# Nanobody substitutions against an Actinomyces HipA-domain protein

The target is a HipA N-terminal subdomain 1 domain-containing protein from Actinomyces.

Target sequence: MRRRITVSKSGIALTQANGHSLEIPWKEHPRLIGVRQADAVIVLKNHLETRYPIGYLPLSMRQLERLLSTFSTDGRLRARLAGPEALSTVLAVLEPTEEELTDGSWTWSRRSR

Starting nanobody, numbered sequentially: EVQLVESGGGLVQPGGSLRLSCAASGFTFSRYGMHWVRQAPGKGLEWIGRINWFDSTLYAPSLKSLVTISRDNSKNTLYLQMNSLRAEDTATYYCVRLSFELYLGNSKHWGQGTTVTVSS

Structure prediction before any mutation:
């Protein structure tokens, strides 16, 4: 079983290769607050914290932050996750932001990743 | 297999215009953002602009008035229109798909490039 990220209208699931997963509904308003001891630290409403090892994530911390903040706060974009535009909606959130492209924080290389 | 093939480069006089094309295959073209990047001889890569999956464009501030990016999803083709060309626009021009691959994470797929030479 491979690592995967599932993004749906109802929430996000982060799944390890062994099948264990962290599932967070959007209604819990997850926010990435940092990295501690190689874990992403995600705070939920009522100040509950949960952690997920960053080594199991196939995305950057900035991408994770944008996924959480975007889909926890924008119900219109969440609704698109139930339809044929779901993949494109997620991919757009994962692309470099306008600020990253224009302020020099994004660098280009000919490497495939 | 993702393939991107640029065309339309060549020799052009200063002040001229040129339209570059990028033919895409191996993926659902209409669902991805696409970028143009160039490299002048002896220089680093320079981002020109992008068009996202719903056709919203963004350009490097220094090029904003000189270039236009468009796409035709029925032909799987990305375009770069360049106007008022100058010698400093001499470069190899690449189209690039940035994306997230489910199993590989962030990825870039590059075309082989098309060369534009602006010379009097």
């Amino acid at each position: 079983m491979r690592r995967r990220i599932t993004v749906s209208k109802s929430g996000i699931a982060l799944t390890q290769a062994n099948g264990h997963s962290l599932e967070i509904p959007w209604k819990e308003h997850p926010r990435l607050i940092g990295v501690r001891q190689a874990d992403a630290v995600i705070v939920l409403k009522n100040h509950l914290e949960t952690r997920y090892p960053i080594g199991y994530l196939p995305l950057s911390m900035r991408q994770l932050e944008r996924l959480l903040s975007t889909f926890s706060t924008d119900g219109r974009l969440r609704a698109r996750l139930a339809g044929p535009e779901a993949l494109s909606t997620v991919l757009a959130v994962l692309e470099p932001t306008e600020e990253e492209l224009t302020d020099g924080s994004w660098t280009w290389s000919r490497r495939s990743r | 297999e993702v393939q991107l093939v640029e065309s339309g480069g060549g020799l052009v006089q200063p002040g001229g215009s040129l339209r570059l094309s990028c033919a895409a295959s191996g993926f659902t073209f209409s669902r991805y953002g696409m970028h143009w990047v160039r490299q002048a001889p002896g220089k680093g890569l320079e981002w020109i602009g992008r068009i996202n999956w719903f056709d919203s464009t963004l350009y490097a501030p220094s090029l904003k008035s000189l270039v236009t990016i468009s796409r035709d999803n029925s032909k799987n083709t990305l375009y770069l229109q360049m106007n008022s060309l100058r010698a400093e626009d001499t470069a190899t021009y690449y189209c690039v798909r940035l994306s997230f691959e489910l199993y590989l994470g962030n990825s870039k797929h590059w075309g082989q490039g098309t060369t534009v030479t602006v010379s009097s």

All structures and outcomes described here are computed predictions, and none has been verified by measurement.

## K108→E

K108→E, in the binder's CDR3, leaves predicted affinity about the same. Neither version settles into a reliable pose, so there are no contacts to compare. The starting design remains the current lead.

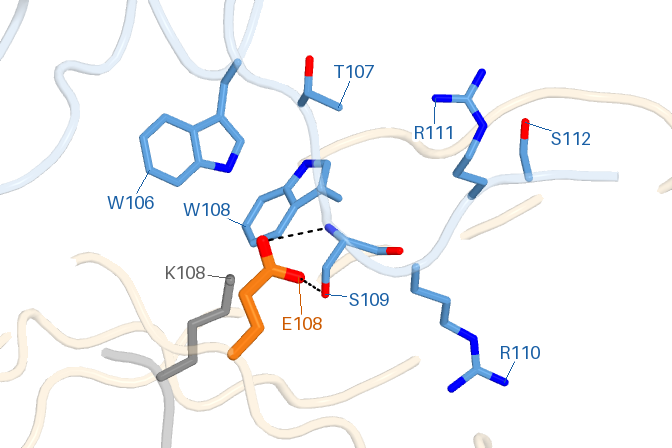
K108→E near target W108 and S109, with the old side chain gray, the new one orange and target residues blue. In every panel, a dashed line is a polar contact in that particular model; the description keeps to bonds found in a majority of the models.

## Y32→D + Y103→R

Y32→D + Y103→R is predicted to be harmful. Charged residues replace aromatic ones in CDR1 and CDR3, but the placement stays too uncertain to explain the loss. Both substitutions are dropped.

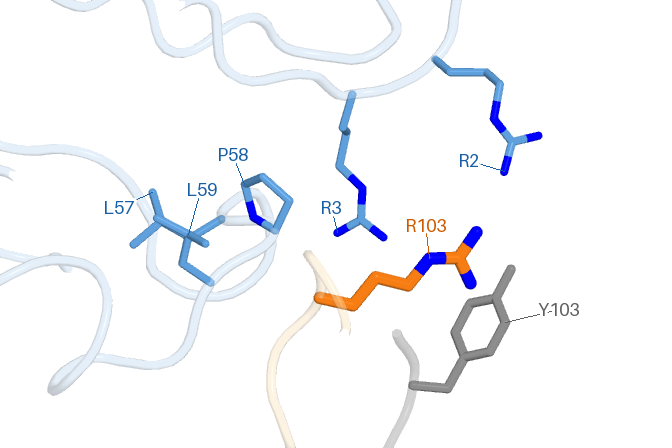
Y103→R near target R2, R3 and P58, with the old binder laid onto the new pose.

## K108→Q

K108→Q is expected to enhance affinity. The binder now has a defined pose, with its glutamine lying against target W108 and hydrogen bonding to the backbone of target T107 and S109. A neutral amide appears to suit this spot better than either charge. This design becomes the current lead.

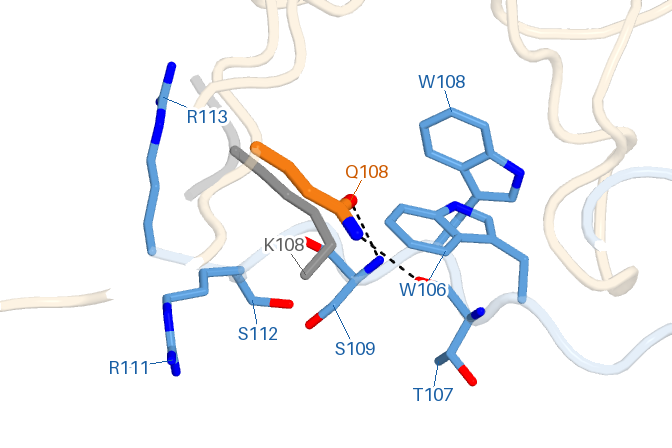
K108→Q beside target T107, W108 and S109.

## R31→V + E101→D + Y103→S

R31→V + E101→D + Y103→S brings a large predicted gain. Binder Y103 engages target R2, whereas serine makes backbone hydrogen bonds with target R3 and rests against R4. Binder L102 also gains a main-chain hydrogen bond to target I5, suggesting that the smaller residue lets CDR3 align with the target strand.

Binder F100 moves from target P58 and L59 to L91 and E95. Valine trades a backbone hydrogen bond to target S88 for packing, and the aspartate only grazes target P58. All three substitutions are carried forward, their separate contributions unknown.

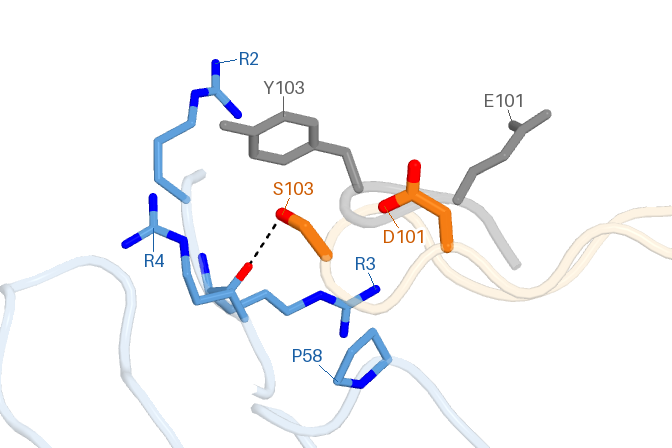
Y103→S and E101→D near target R2, R3, R4 and P58, with the old binder laid onto the new pose.

## Q108→E

With Q108→E, the modelled interaction gets much weaker. Glutamate still contacts target W108 and S109 but loses the bond to the T107 backbone, plausibly because it lacks glutamine's hydrogen-bond donor. Farther away, binder L102 loses its bond to target I5. The current lead keeps glutamine.

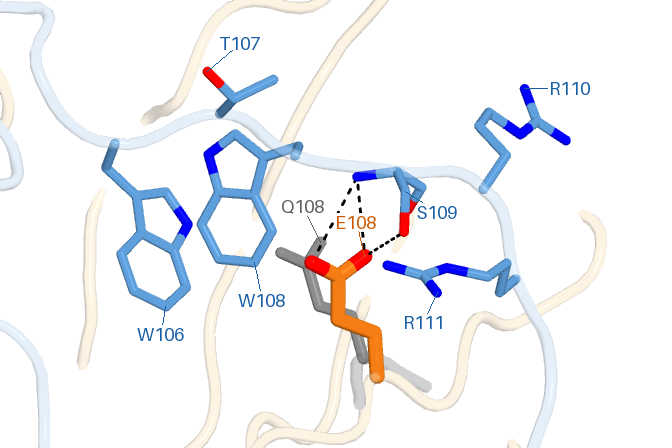
Q108→E beside target T107, W108 and S109.

## G33→K

G33→K is expected to reduce affinity sharply. This CDR1 glycine only brushes target E95, yet with lysine the binder has no dependable pose. There may be too little room for a long side chain, despite the opposite charge nearby. Glycine stays.

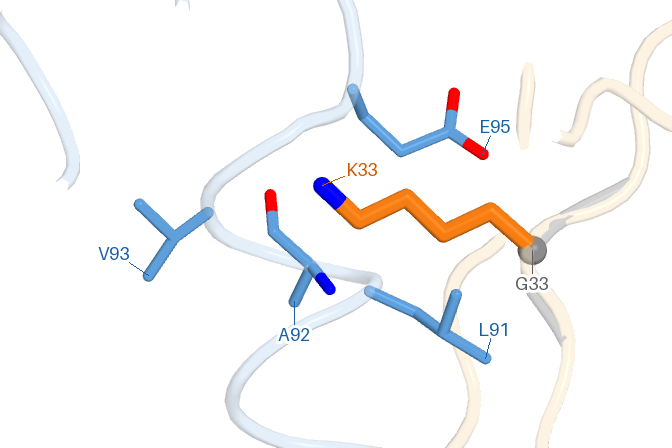
G33→K near target L91, A92 and E95, with the variant laid onto the earlier design's pose.

## V31→D + S103→V

V31→D + S103→V gives a predicted loss. Aspartate hydrogen bonds to target S88 in place of packing there. Binder V103 leans on target R2, giving up serine's contacts with R3 and R4, and the neighboring bond to target I5 disappears. Poorer strand pairing may outweigh the new bond, and neither substitution is kept.

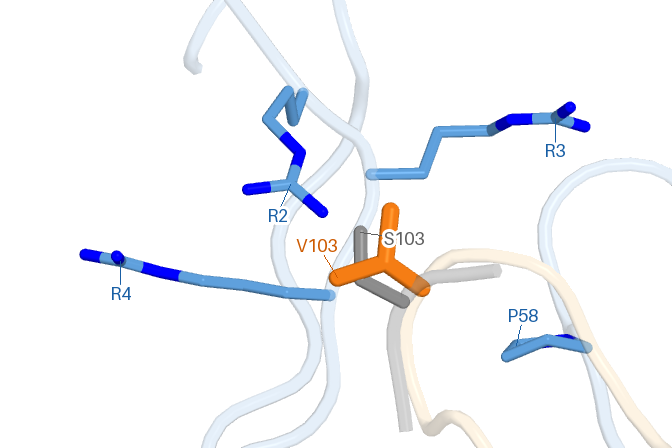
S103→V near target R2, R3 and R4.

## N106→L

N106→L is predicted to be very harmful. The binder exchanges a hydrogen bond to target Q63 for packing against target W106, while CDR3 loses contacts along target R3, R4 and I5. The asparagine, which is retained, may hold the loop in position through its polar bond.

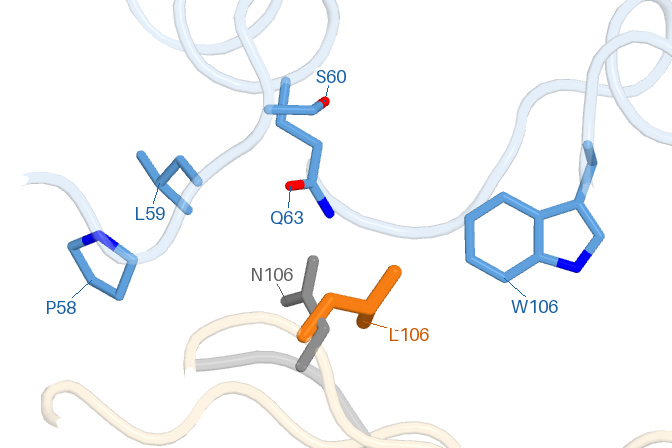
N106→L near target Q63 and W106.

## Y59→V + L98→G

Y59→V + L98→G produces a large predicted loss. Binder position 59 has no consistent target contact in either form. Binder L98, however, nestles against target P96, W106 and W108, while glycine merely skims E95. Emptying this hydrophobic site is the likelier cause, and CDR3 also loses bonds to target R3 and I5. The current lead stands.

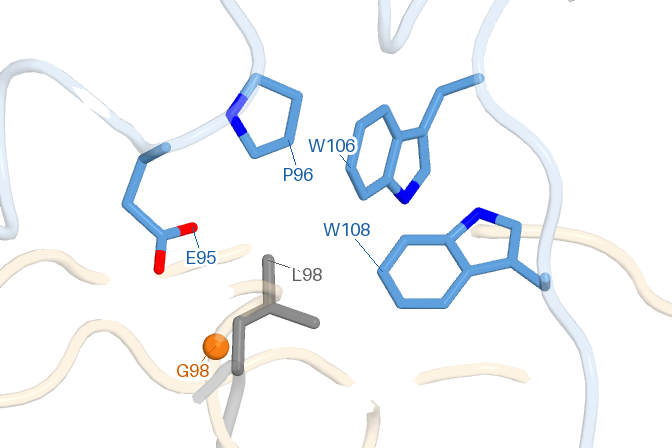
L98→G among target P96, W106 and W108.

## L98→I + G105→L

The modelled interaction gets weaker with L98→I + G105→L. Isoleucine keeps leucine's target partners, and binder L105 presses on target P58, which glycine hardly reaches. The backbone bonds to target R3 and I5 are lost, perhaps because replacing a flexible glycine reshapes CDR3. The pair is set aside.

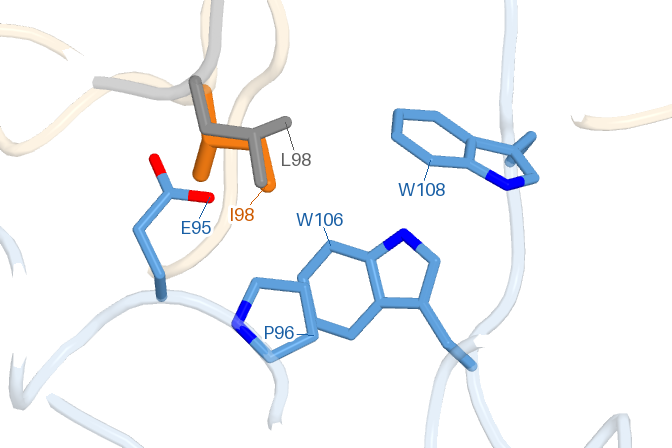
L98→I among target P96, W106 and W108.

## W53→A + L102→M

W53→A + L102→M is predicted to be helpful. Methionine preserves the contacts with target I5 and also reaches target L94, as suits a longer, flexible hydrophobic chain. In CDR2, alanine gives up most of tryptophan's contact with target E85 and S88, while binder F54 gains packing on target S88 and T89. Either change could account for the gain, and both enter the current lead.

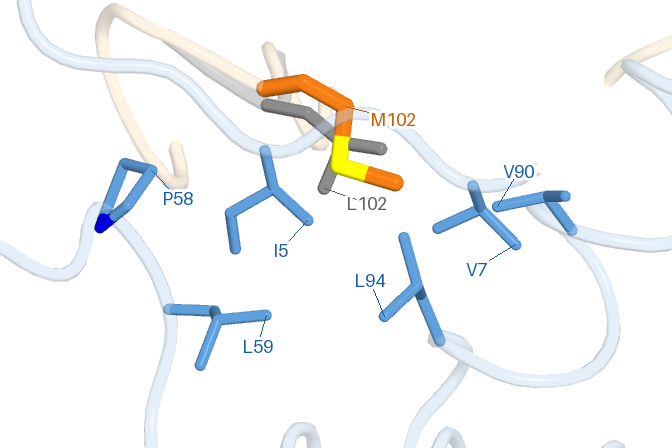
L102→M near target I5, V90 and L94.

## M102→L + S103→V + Q108→E

M102→L + S103→V + Q108→E is expected to reduce affinity. Leucine loses target L94 and the backbone bond to I5, valine loses target R3 and R4, and glutamate loses the bond to target T107. New contacts with target S88 and E98 apparently fail to compensate, and the current lead is unchanged.

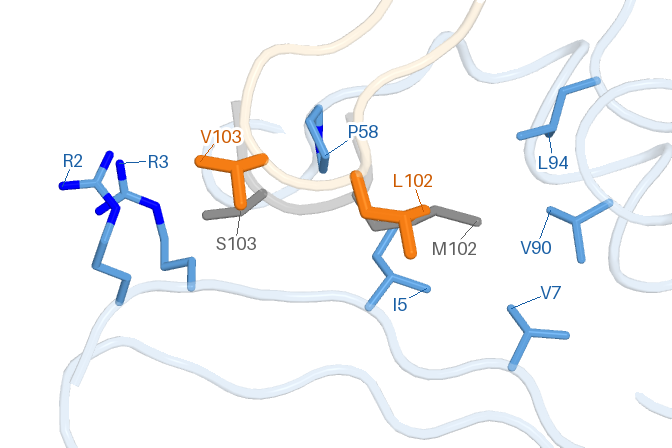
M102→L and S103→V near target R3, I5 and L94.

## F54→Y + L104→K

F54→Y + L104→K is predicted to be harmless, with no clear gain. Tyrosine replaces packing across target E85, S88, T89 and A92 with a hydrogen bond to S88. Lysine only grazes target R2, where leucine makes firmer contact. The effects may be small or may cancel, and neither substitution is adopted.

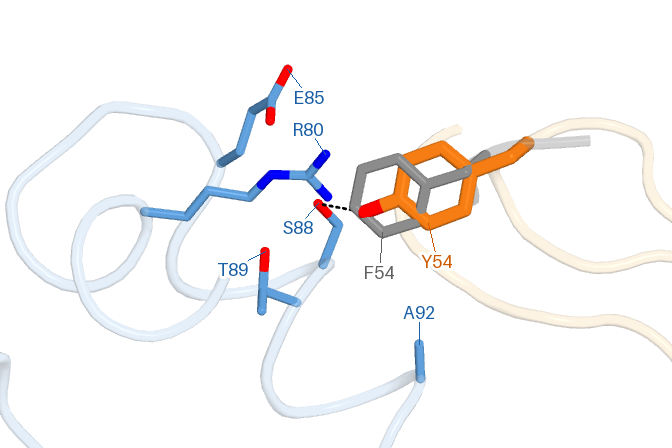
F54→Y beside target E85, S88, T89 and A92.

## L98→I

L98→I alone leaves the modelled interaction about as strong. Both isomers fit against target P96, W106 and W108, although binder F100 shifts toward target P58 and L59. This points to G105→L as the source of the earlier paired loss, though the background now differs. The current lead keeps leucine.

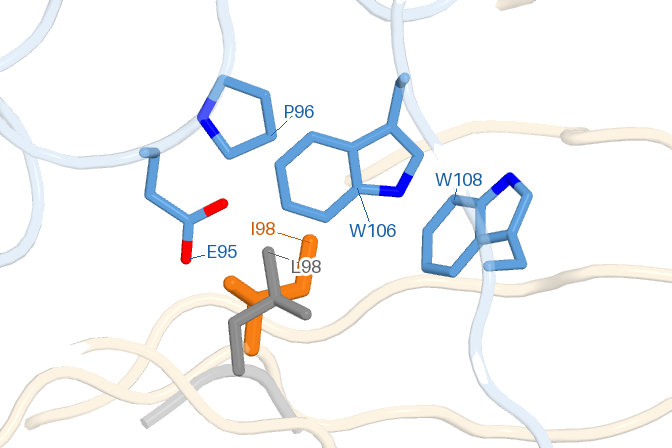
L98→I near target E95, P96, W106 and W108.

## G33→V + S103→T

G33→V + S103→T is expected to reduce affinity greatly. Valine adds packing on target E95, while threonine touches target R2 and R4 but lacks serine's bonds to R3. Crowding at binder position 33 and branching at 103 would each fit earlier results. Both substitutions are discarded.

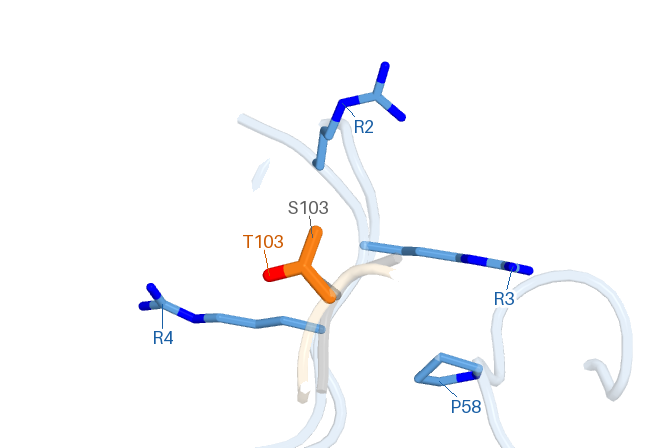
S103→T near target R2, R3 and R4.

## Y59→N + L98→Y + F100→G

A large predicted loss follows Y59→N + L98→Y + F100→G. Glycine removes the ring that covers target L91, L94 and E95. The new tyrosine reaches target L94 and E95 but leaves W108, and asparagine loses only a faint contact with target E98. Bonds to target R3 and I5 also vanish, suggesting that hydrophobic packing supports the loop's alignment. None of the three is kept.

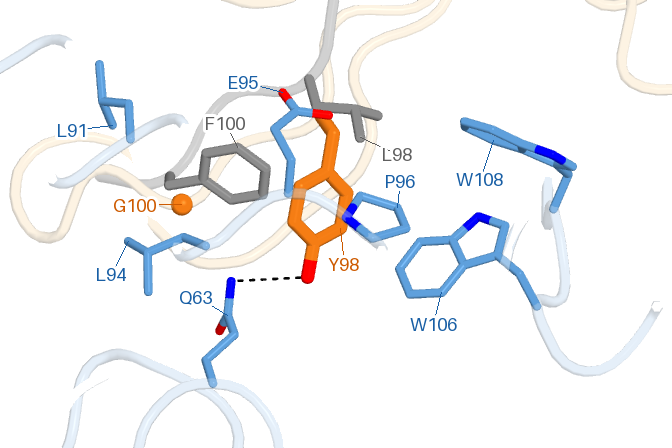
L98→Y and F100→G near target L91, L94, E95 and W108.

## N106→I

N106→I makes the modelled interaction weaker. Like leucine, isoleucine lies against target W106 instead of bonding to Q63, and backbone bonds to target R3 and I5 are lost. This again suggests that the polar contact steadies CDR3, and asparagine stays.

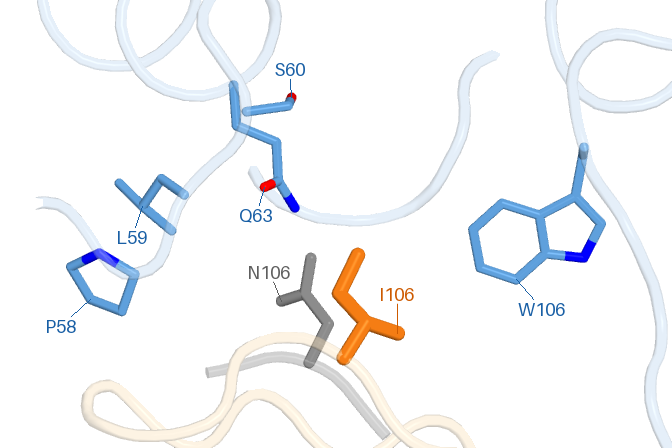
N106→I near target Q63 and W106.

## R31→V + W53→A + E101→D + L102→M + Y103→S + K108→Q

The best design of the series combines these substitutions. Its interface is modelled with confidence, and it represents a large predicted gain over the start.

Final sequence: EVQLVESGGGLVQPGGSLRLSCAASGFTFSVYGMHWVRQAPGKGLEWIGRINAFDSTLYAPSLKSLVTISRDNSKNTLYLQMNSLRAEDTATYYCVRLSFDMSLGNSQHWGQGTTVTVSS

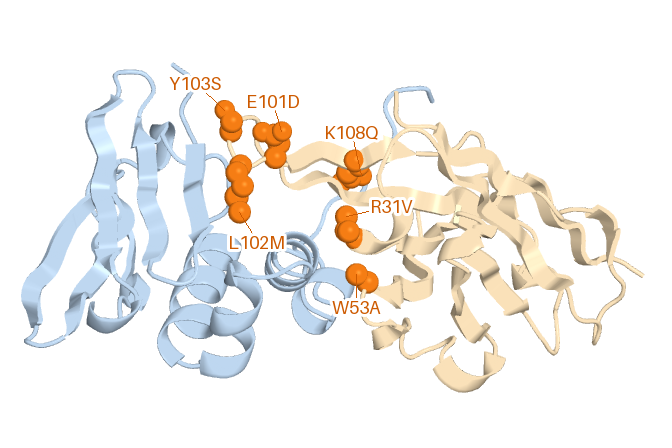
The whole final complex, with the target pale blue, the binder pale orange and side chains that differ from the start as orange spheres.

## What the target wants from a binder

The predictions favor a CDR3 that pairs with the target backbone at R3 and I5, a pairing disrupted in many of the weaker designs. The best arrangement has a flexible hydrophobic methionine at binder position 102 and a small serine at 103, though neither is tested alone. Neutral amides are favored at binder 106, facing target Q63, and at binder 108, facing the backbone of target T107 and S109.

Hydrophobic packing supplies much of the remaining modelled interface. Binder position 98 takes leucine or isoleucine against target P96, W106 and W108, and binder V37, L45, W47 and W110 help surround that last tryptophan. Binder V31, Y32, F54 and F100 cover the target from E85 to E95.

The predictions disfavor charge at binder position 108, aliphatic replacements at 106 and added bulk at 33. Evidence from combined substitutions also argues against branched residues at 103, a large residue at 105 and glycine at 98 or 100. Extra local contact seems a poor trade when it costs the backbone pairing.